I'd start with how the parent antibody sits on its target, a DUF4258 domain-containing protein from the PVC group of bacteria ("DUF" means domain of unknown function). The binder is an Fv, one VH paired with one VL, and residues are numbered sequentially along each chain.

Target sequence: MRRETRSTPSKPINISGHARFEMRRRGIQQVEIERVVRSPEQVLPSRKGRDIYQSRIGARAGLLLRVIVKEAATAYHVVTAYKTSKIAKYWKPS

Starting VH and VL: VH: EVKLEESGGGLVQPGGSMKLSCAASGFSITNIGMDWVRQSPEKGLEWVAEIDAAFDGYATNYAESVKGRFTISRDDSRSVVYLQMNNLKPEDTGIYYCTGLGFAYWGQGTTLTVSS VL: DIVLTQSPASLAVSLGQRATISCRASESIYDDIRNYLNWFQQKAGQPPKFLIYAGSRRLSGVPARFSGSGSGTDFSLIIHPVEEDDTAVYFCQQVLKIPLTFGGGTKLEIK

Predicted complex (target, then binder):
Amino acid sequence: MRRETRSTPSKPINISGHARFEMRRRGIQQVEIERVVRSPEQVLPSRKGRDIYQSRIGARAGLLLRVIVKEAATAYHVVTAYKTSKIAKYWKPS
Amino acid sequence: EVKLEESGGGLVQPGGSMKLSCAASGFSITNIGMDWVRQSPEKGLEWVAEIDAAFDGYATNYAESVKGRFTISRDDSRSVVYLQMNNLKPEDTGIYYCTGLGFAYWGQGTTLTVSS
Amino acid sequence: DIVLTQSPASLAVSLGQRATISCRASESIYDDIRNYLNWFQQKAGQPPKFLIYAGSRRLSGVPARFSGSGSGTDFSLIIHPVEEDDTAVYFCQQVLKIPLTFGGGTKLEIK
């Protein structure tokens, strides 16, 4: 009970040099990445032990932020990220 | 609306060549790794080849049974993946599926028959 | 290569009951973070349909009556309650090591 209220440091989020380059080029803020990795609306499988963490963002939830993540014991490793307005083709209905 | 569609299968003699295409419609494959998987009654489902997205350097890998004979490639601007198959053998006979997004999406398949 | 052995080869289950399909890997496919095991459903004349990844994670849109369990070398797909629409062949797949490999399949029929 008491342990559940103790704040455990969140597993760090490491963003690769390639992902930082793509974020700058695509206008993706670090806070958006952290939000999606910490609280994704959906997680989908990818390759090589990676998953796609994704959430709808922007006005009227008109964009989907997709973040490619490899989870390790010590960190989440962000491989790349991109935004798309083509939500229906990537969004899995519940 | 979102589709993977294979084409290019058919009947070919042993030793022959064939090129399969997989066209993605309704989405771009630029950020997606892609695979070919084949299926036959004798061997079941068999992974054949993979090609990574550009951000992973377009790296390729092949099943040992096809290495040196098959080449996977992609044209991201056209959203198409290819499988060039040379020196075909009867054991290459089967339905060839294109698949993507960690095997979440599959085409309907195209049938290759290698027979004399 | 990592060999996946499915059992049984075929299974007949009454409507509303539990079906359990096993997949055993010839070596561990767990890397202390993730089990690299997928489950697929294939109906006659159709491509495989993805159900479960990472051993137990259901894709969005897959009914809750499908569940995956196990770790390391021993995995199960559980379907409960079984419905008529579940008549299909079920395959496991490992994605830890190249070549990626599939199990031989388990045919499920509804009695």

The groove between the two chains straddles a strand and loop of the target running from Val43 to Ile52. VH brings the acids: Asp35, Glu50 and Asp52 pair with the target's Arg47, Asp52 also reaches its Lys48, and Asp56 pairs with its Arg50. VH Phe55 rests against the target's His18, Val79 and Thr80. VL brings the opposite charge, with Arg34 and Arg57 both pairing with the target's Asp51, while VL Phe50, Tyr53 and Leu59 gather around its Pro45. Each call on binding below is a forecast from scoring a modelled interface, and the structures are computed too; nothing here has been measured.

The first mutant changes VH Ile32 to Glu, in CDR-H1. The affinity this change confers is predicted to exceed that of the parent. The old isoleucine only grazes the target's Tyr90, whereas the glutamate forms a salt bridge with its Arg66. The likely reason is charge: an acid has a partner on this basic surface that a greasy side chain can't use. Glu32 is carried forward, so this mutant becomes the parent.

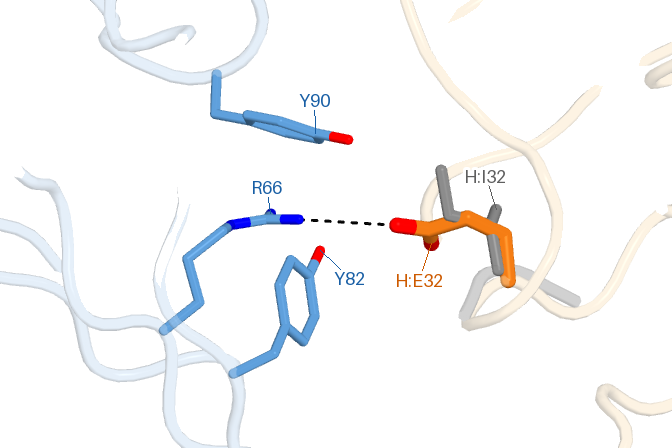
VH Ile32 to Glu, with the old side chain in gray, the new one in orange and the target's Arg66, Tyr82 and Tyr90 in blue. The close-ups each come from a single predicted structure, whose polar contacts are dashed; a bond that most other predictions lack is treated as absent in the text.

Next come two changes together, VH Glu50 to Gln in CDR-H2 and VL Tyr53 to Trp in the framework beside CDR-L2. Predicted affinity for the target: worsened. Gln50 still lies against the target's Arg47 but has no charge to pair with it. Trp53 touches more of the target, spreading over Val43, Leu44, Pro45 and Asp51, yet gives up Tyr53's hydrogen bond to the Val43 backbone. VH Asp56 also picks up a salt bridge with Lys48. Losing the acid opposite Arg47 probably hurts, but the pair can't be split. The parent stays.

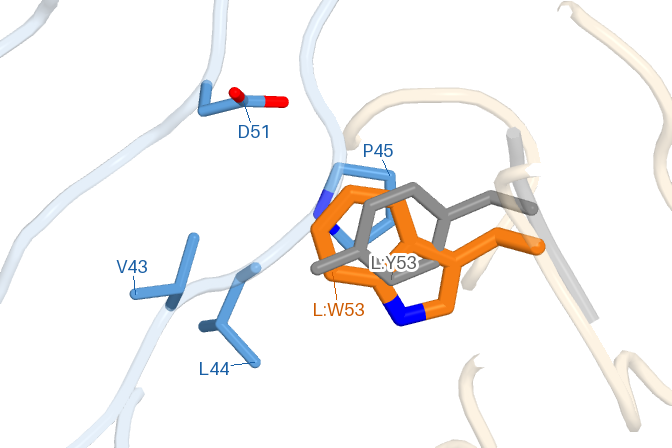
VL Tyr53 to Trp, shown with the target's Val43, Leu44, Pro45 and Asp51.

Now VL Tyr36 to Phe, a CDR-L1 change that removes one hydroxyl. Where it is made, this binder's predicted affinity slips. Both rings sit against the target's Gly49, so that contact survives. Elsewhere, VL Ser60 loses its touch on the target's Lys92. The missing hydroxyl may matter, but the contacts don't show how. Tyr36 is kept.

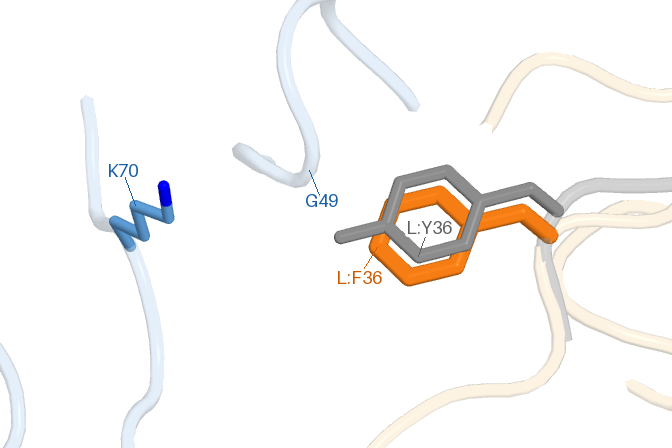
VL Tyr36 to Phe, shown with the target's Gly49 and Lys70.

Another double mutant: VH Ile51 to Tyr in CDR-H2, with VL Arg34 to Tyr in CDR-L1. In silico, the pair should lower affinity for the target by a large margin. In the parent, Ile51 makes only slight contact with the target's Arg47, while Arg34 lies on Gly49 and pairs with Asp51. The mutant's predicted complex isn't reliable enough to read new contacts from. Tyrosine can't replace arginine's positive charge opposite Asp51, which is a plausible part of the loss, though Ile51 changed too. Neither change is kept.

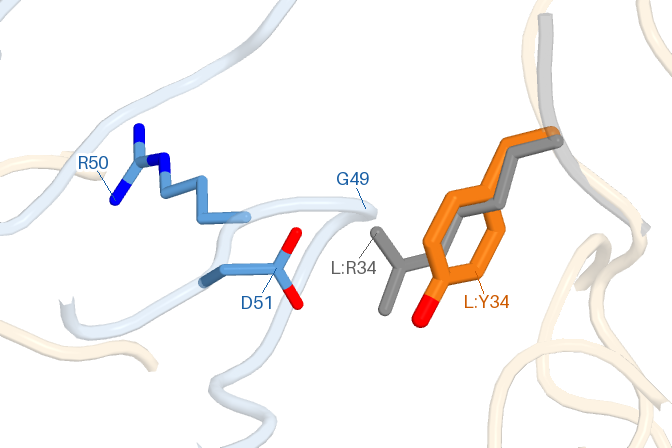
VL Arg34 to Tyr, laid onto the earlier design's pose, with the target's Gly49, Arg50 and Asp51.

Staying in CDR-H1, this mutant combines VH Ser28 to Gly with VH Gly33 to Lys. The affinity the two confer is predicted to trail the parent's by a long way. Both original residues have light contacts, Ser28 with the target's Tyr90 and Gly33 with its Arg47. No trustworthy arrangement comes out for the mutant, so there are no new contacts to compare. My inference is that a lysine beside Arg47 sets two positive charges against each other. The share due to Gly28 is unknown, and the parent is unchanged.

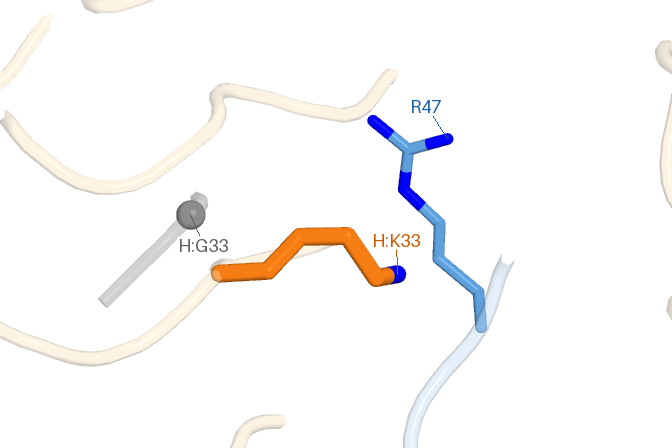
VH Gly33 to Lys, shown with the target's Arg47.

The same glycine comes up again: VH Gly33 to Arg, paired with VL Tyr53 to His. Predicted affinity for the target: much worsened. Arg33 would face the target's Arg47, again like against like. On the other chain, the parent's Tyr53 holds the Val43 backbone with a hydrogen bond and covers Pro45. The model of this mutant is too uncertain to show what His53 does instead. Charge repulsion at position 33 fits the result, but the histidine could share the blame. Both changes are dropped.

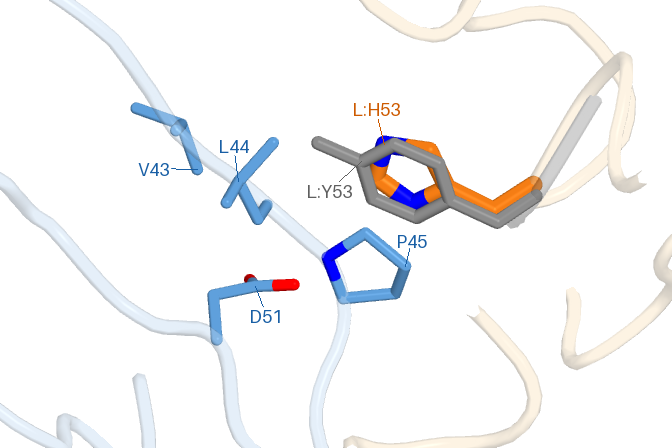
VL Tyr53 to His, laid onto the earlier design's pose, with the target's Val43, Leu44, Pro45 and Asp51.

Two VH phenylalanines go next, Phe27 to Val in CDR-H1 and Phe55 to Arg in CDR-H2. Where both are made, this binder's predicted affinity falls sharply. In the current parent, Phe27 leans on the target's Tyr90 and Phe55 covers His18, Val79 and Thr80. The mutant gives no dependable pose. Arg55 adds positive charge over an already basic surface, which probably counts against it, but Phe27 shrank at the same time and neither change is isolated. Both phenylalanines stay.

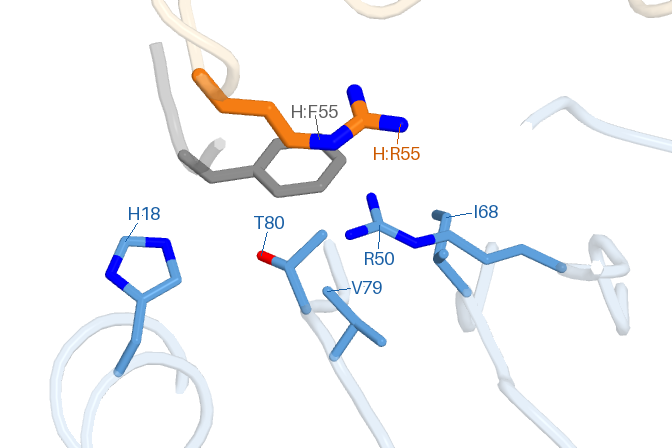
VH Phe55 to Arg, shown with the target's His18, Arg50, Ile68, Val79 and Thr80.

Here VH Phe27 becomes Gln, and VH Asp52 in CDR-H2 becomes Tyr. In silico, the combination should lower affinity for the target substantially. The parent's Asp52 forms salt bridges with both Arg47 and Lys48 of the target, and Phe27 rests on Tyr90. Once more the predicted complex is too shaky to list replacement contacts. Tyrosine has no negative charge to offer those two basic residues, so losing Asp52 is a reasonable suspect, with Gln27 as a possible accomplice. The parent holds.

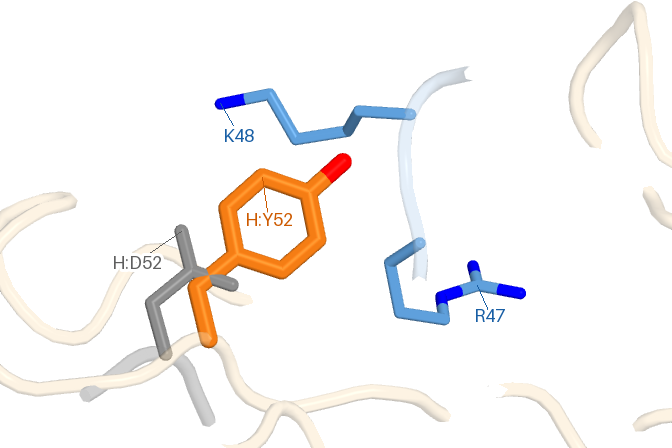
VH Asp52 to Tyr, shown with the target's Arg47 and Lys48.

This mutant has a single change, VL Tyr53 to Leu. The affinity it confers is predicted to trail the parent's by a wide margin. Tyr53 is the residue that hydrogen-bonds to the target's Val43 backbone and sits over Pro45. With leucine there, the model settles on no believable arrangement. Leucine is greasy but has neither the aromatic ring nor the hydroxyl, and the result doesn't say which matters more. Since nothing else changed, the drop does belong to this position. Tyr53 stays.

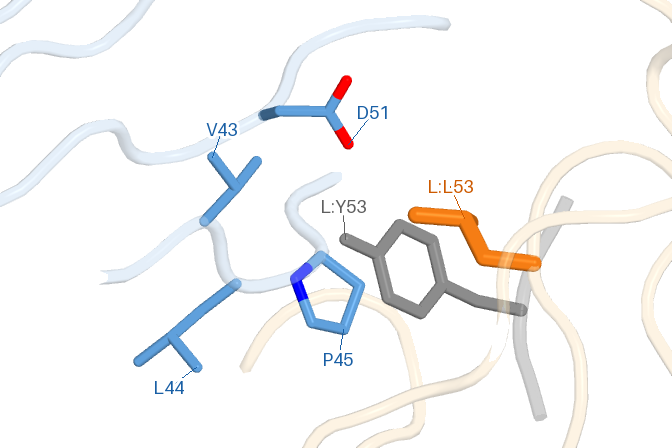
VL Tyr53 to Leu, shown with the target's Val43, Leu44, Pro45 and Asp51.

Over to CDR-H3, with VH Gly102 to Ser. Predicted affinity for the target: maintained, about level with the parent. Gly102 only brushes the target's Pro45, Ser46 and Arg47. Ser102 rests on Ser46 and hydrogen-bonds to its backbone, but VL Leu59 lets go of Pro45. The gain and the loss may roughly cancel. With no clear advantage, serine isn't carried forward.

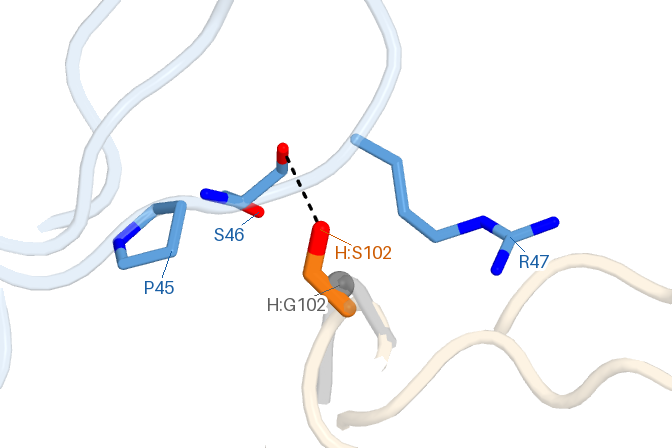
VH Gly102 to Ser, shown with the target's Pro45, Ser46 and Arg47.

Same position, different side chain: VH Gly102 to Lys. Where this change is made, the binder's predicted affinity drops steeply. The parent's glycine lies lightly along Pro45, Ser46 and Arg47 of the target, and the lysine mutant yields no pose worth trusting. A long, positively charged side chain next to Arg47 is a likely problem, whereas the small, neutral serine was tolerated. Glycine remains in the parent.

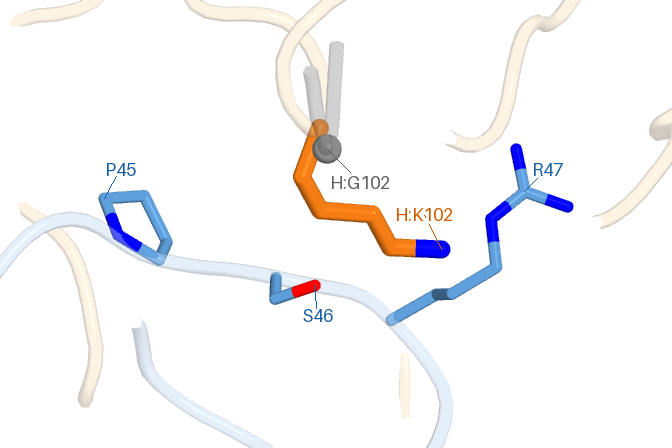
VH Gly102 to Lys, shown with the target's Pro45, Ser46 and Arg47.

Now VH Asn31 to His in CDR-H1, together with VL Ile33 to Met in CDR-L1. In silico, the pair should raise affinity for the target. His31 keeps Asn31's place against the target's Tyr82. Met33 stays on Ala73 but leaves Ala72, and the neighboring VL Asp32 moves in, touching Ala72 and hydrogen-bonding to the Ala73 backbone. VL Tyr53 loses its bond to the Val43 backbone. The new polar contact from Asp32 may help, but the two changes aren't separated. Both are carried forward into a new parent.

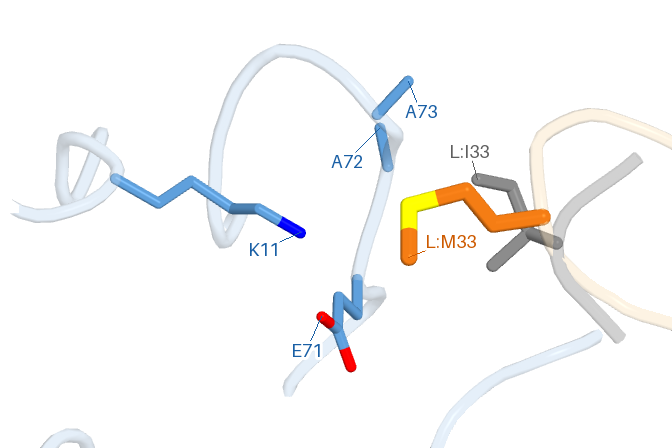
VL Ile33 to Met, shown with the target's Lys11, Glu71, Ala72 and Ala73.

This one joins VH Met34 to Lys in CDR-H1 with VH Phe55 to Glu in CDR-H2. The affinity they confer is predicted to equal the parent's, near enough. Lys34, like Met34, has only marginal contact with the target's Arg47. Glu55 keeps Thr80 but loses His18 and Val79. VH Glu50 adds a salt bridge with Lys48, while VH Tyr105 loses its hydrogen bond to Lys92. An acid may suit this basic surface well enough to offset lost greasy contact. The parent is kept.

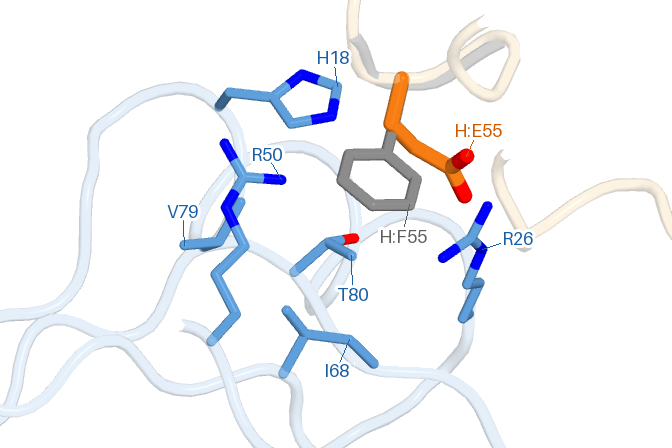
VH Phe55 to Glu, shown with the target's His18, Arg26, Arg50, Ile68, Val79 and Thr80.

Back in CDR-H3, VH Tyr105 to Phe. Predicted affinity for the target: maintained, with little between mutant and parent. Tyr105 hydrogen-bonds to the target's Lys92, and Phe105, without the hydroxyl, merely skims it. VH Phe27 meanwhile settles against Lys89. That bond to Lys92 seems to be worth little overall, perhaps because the new contact compensates. Tyrosine stays in the parent.

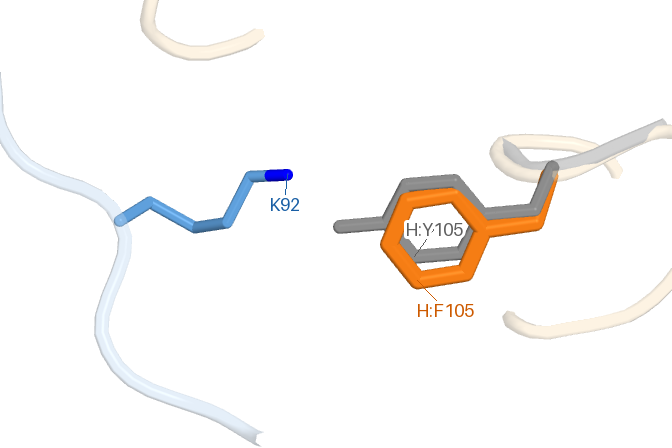
VH Tyr105 to Phe, shown with the target's Lys92.

A charge reversal in CDR-H2 follows, VH Glu50 to Arg. Where it is made, this binder's predicted affinity plunges. Glu50 pairs with the target's Arg47; Arg50 still lies against that residue, but now positive faces positive. VL Arg34 also loses its hydrogen bond to the Gly49 backbone. Repulsion in place of attraction is the simplest explanation, and this is the only change made. Glu50 is retained.

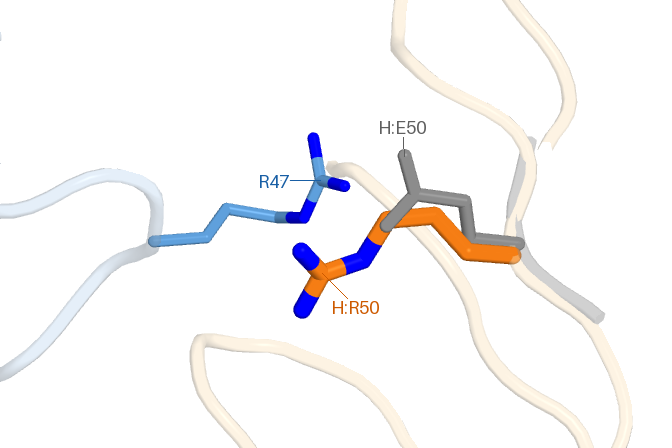
VH Glu50 to Arg, shown with the target's Arg47.

The next mutant pairs VH Gly102 to Ala with VL Leu59 to Trp in CDR-L2. In silico, the two together should raise affinity for the target. Gly102 barely meets Ser46 and Arg47, while Ala102 rests on Pro45 and Ser46. Leu59 touches only Pro45, and Trp59 spreads across Leu44, Pro45 and Lys92. More nonpolar surface against Pro45 from both chains is the probable benefit, though neither change is tested alone. Both are carried forward.

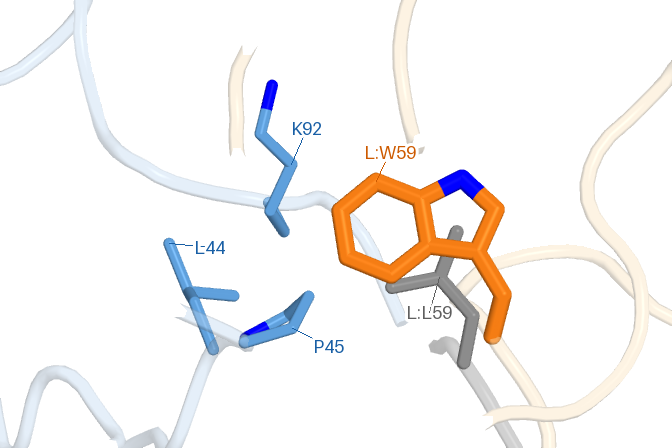
VL Leu59 to Trp, shown with the target's Leu44, Pro45 and Lys92.

That last mutant is the best design overall, predicted to bind far better than the starting antibody. It carries VH His31, Glu32 and Ala102, and VL Met33 and Trp59. One caveat is that Glu32's salt bridge with Arg66 is not among the main contacts of the final model, so the reason for that gain is less certain than it first looked.

Final VH and VL: VH: EVKLEESGGGLVQPGGSMKLSCAASGFSITHEGMDWVRQSPEKGLEWVAEIDAAFDGYATNYAESVKGRFTISRDDSRSVVYLQMNNLKPEDTGIYYCTGLAFAYWGQGTTLTVSS VL: DIVLTQSPASLAVSLGQRATISCRASESIYDDMRNYLNWFQQKAGQPPKFLIYAGSRRWSGVPARFSGSGSGTDFSLIIHPVEEDDTAVYFCQQVLKIPLTFGGGTKLEIK

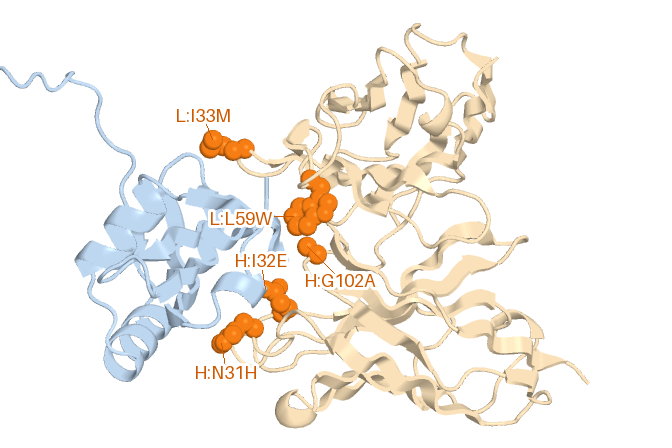
The whole final complex, with the target in pale blue, the binder in pale orange and the side chains that differ from the start as orange spheres.

So what does this target want from a binder? The predictions favor acids on VH facing its Arg47, Lys48 and Arg50. Keep Glu50, where arginine alone is very damaging, and keep Asp52, whose only replacement did badly alongside another change. Asp35 and Asp56 make similar pairings but were never varied. On VL, the positive charges of Arg34 and Arg57 suit Asp51; replacing Arg34 coincided with a large loss, and Arg57 is untested.

Around Pro45, keep VL Tyr53, since leucine alone fails there and tryptophan and histidine did no better in pairs. A broad aromatic at VL 59 and a small residue at VH 102 look favorable, with the credit shared between them. VL Tyr36 is preferred to phenylalanine, while VH 105 accepts either.

Above all, avoid new positive charge on VH near Arg47. Lysine at 102 and arginine at 50 each fail alone, and lysine or arginine at 33 fails in company. VH 55 seems to follow suit, with arginine in a failed pair and glutamate in a tolerated one, so phenylalanine remains the safe choice there.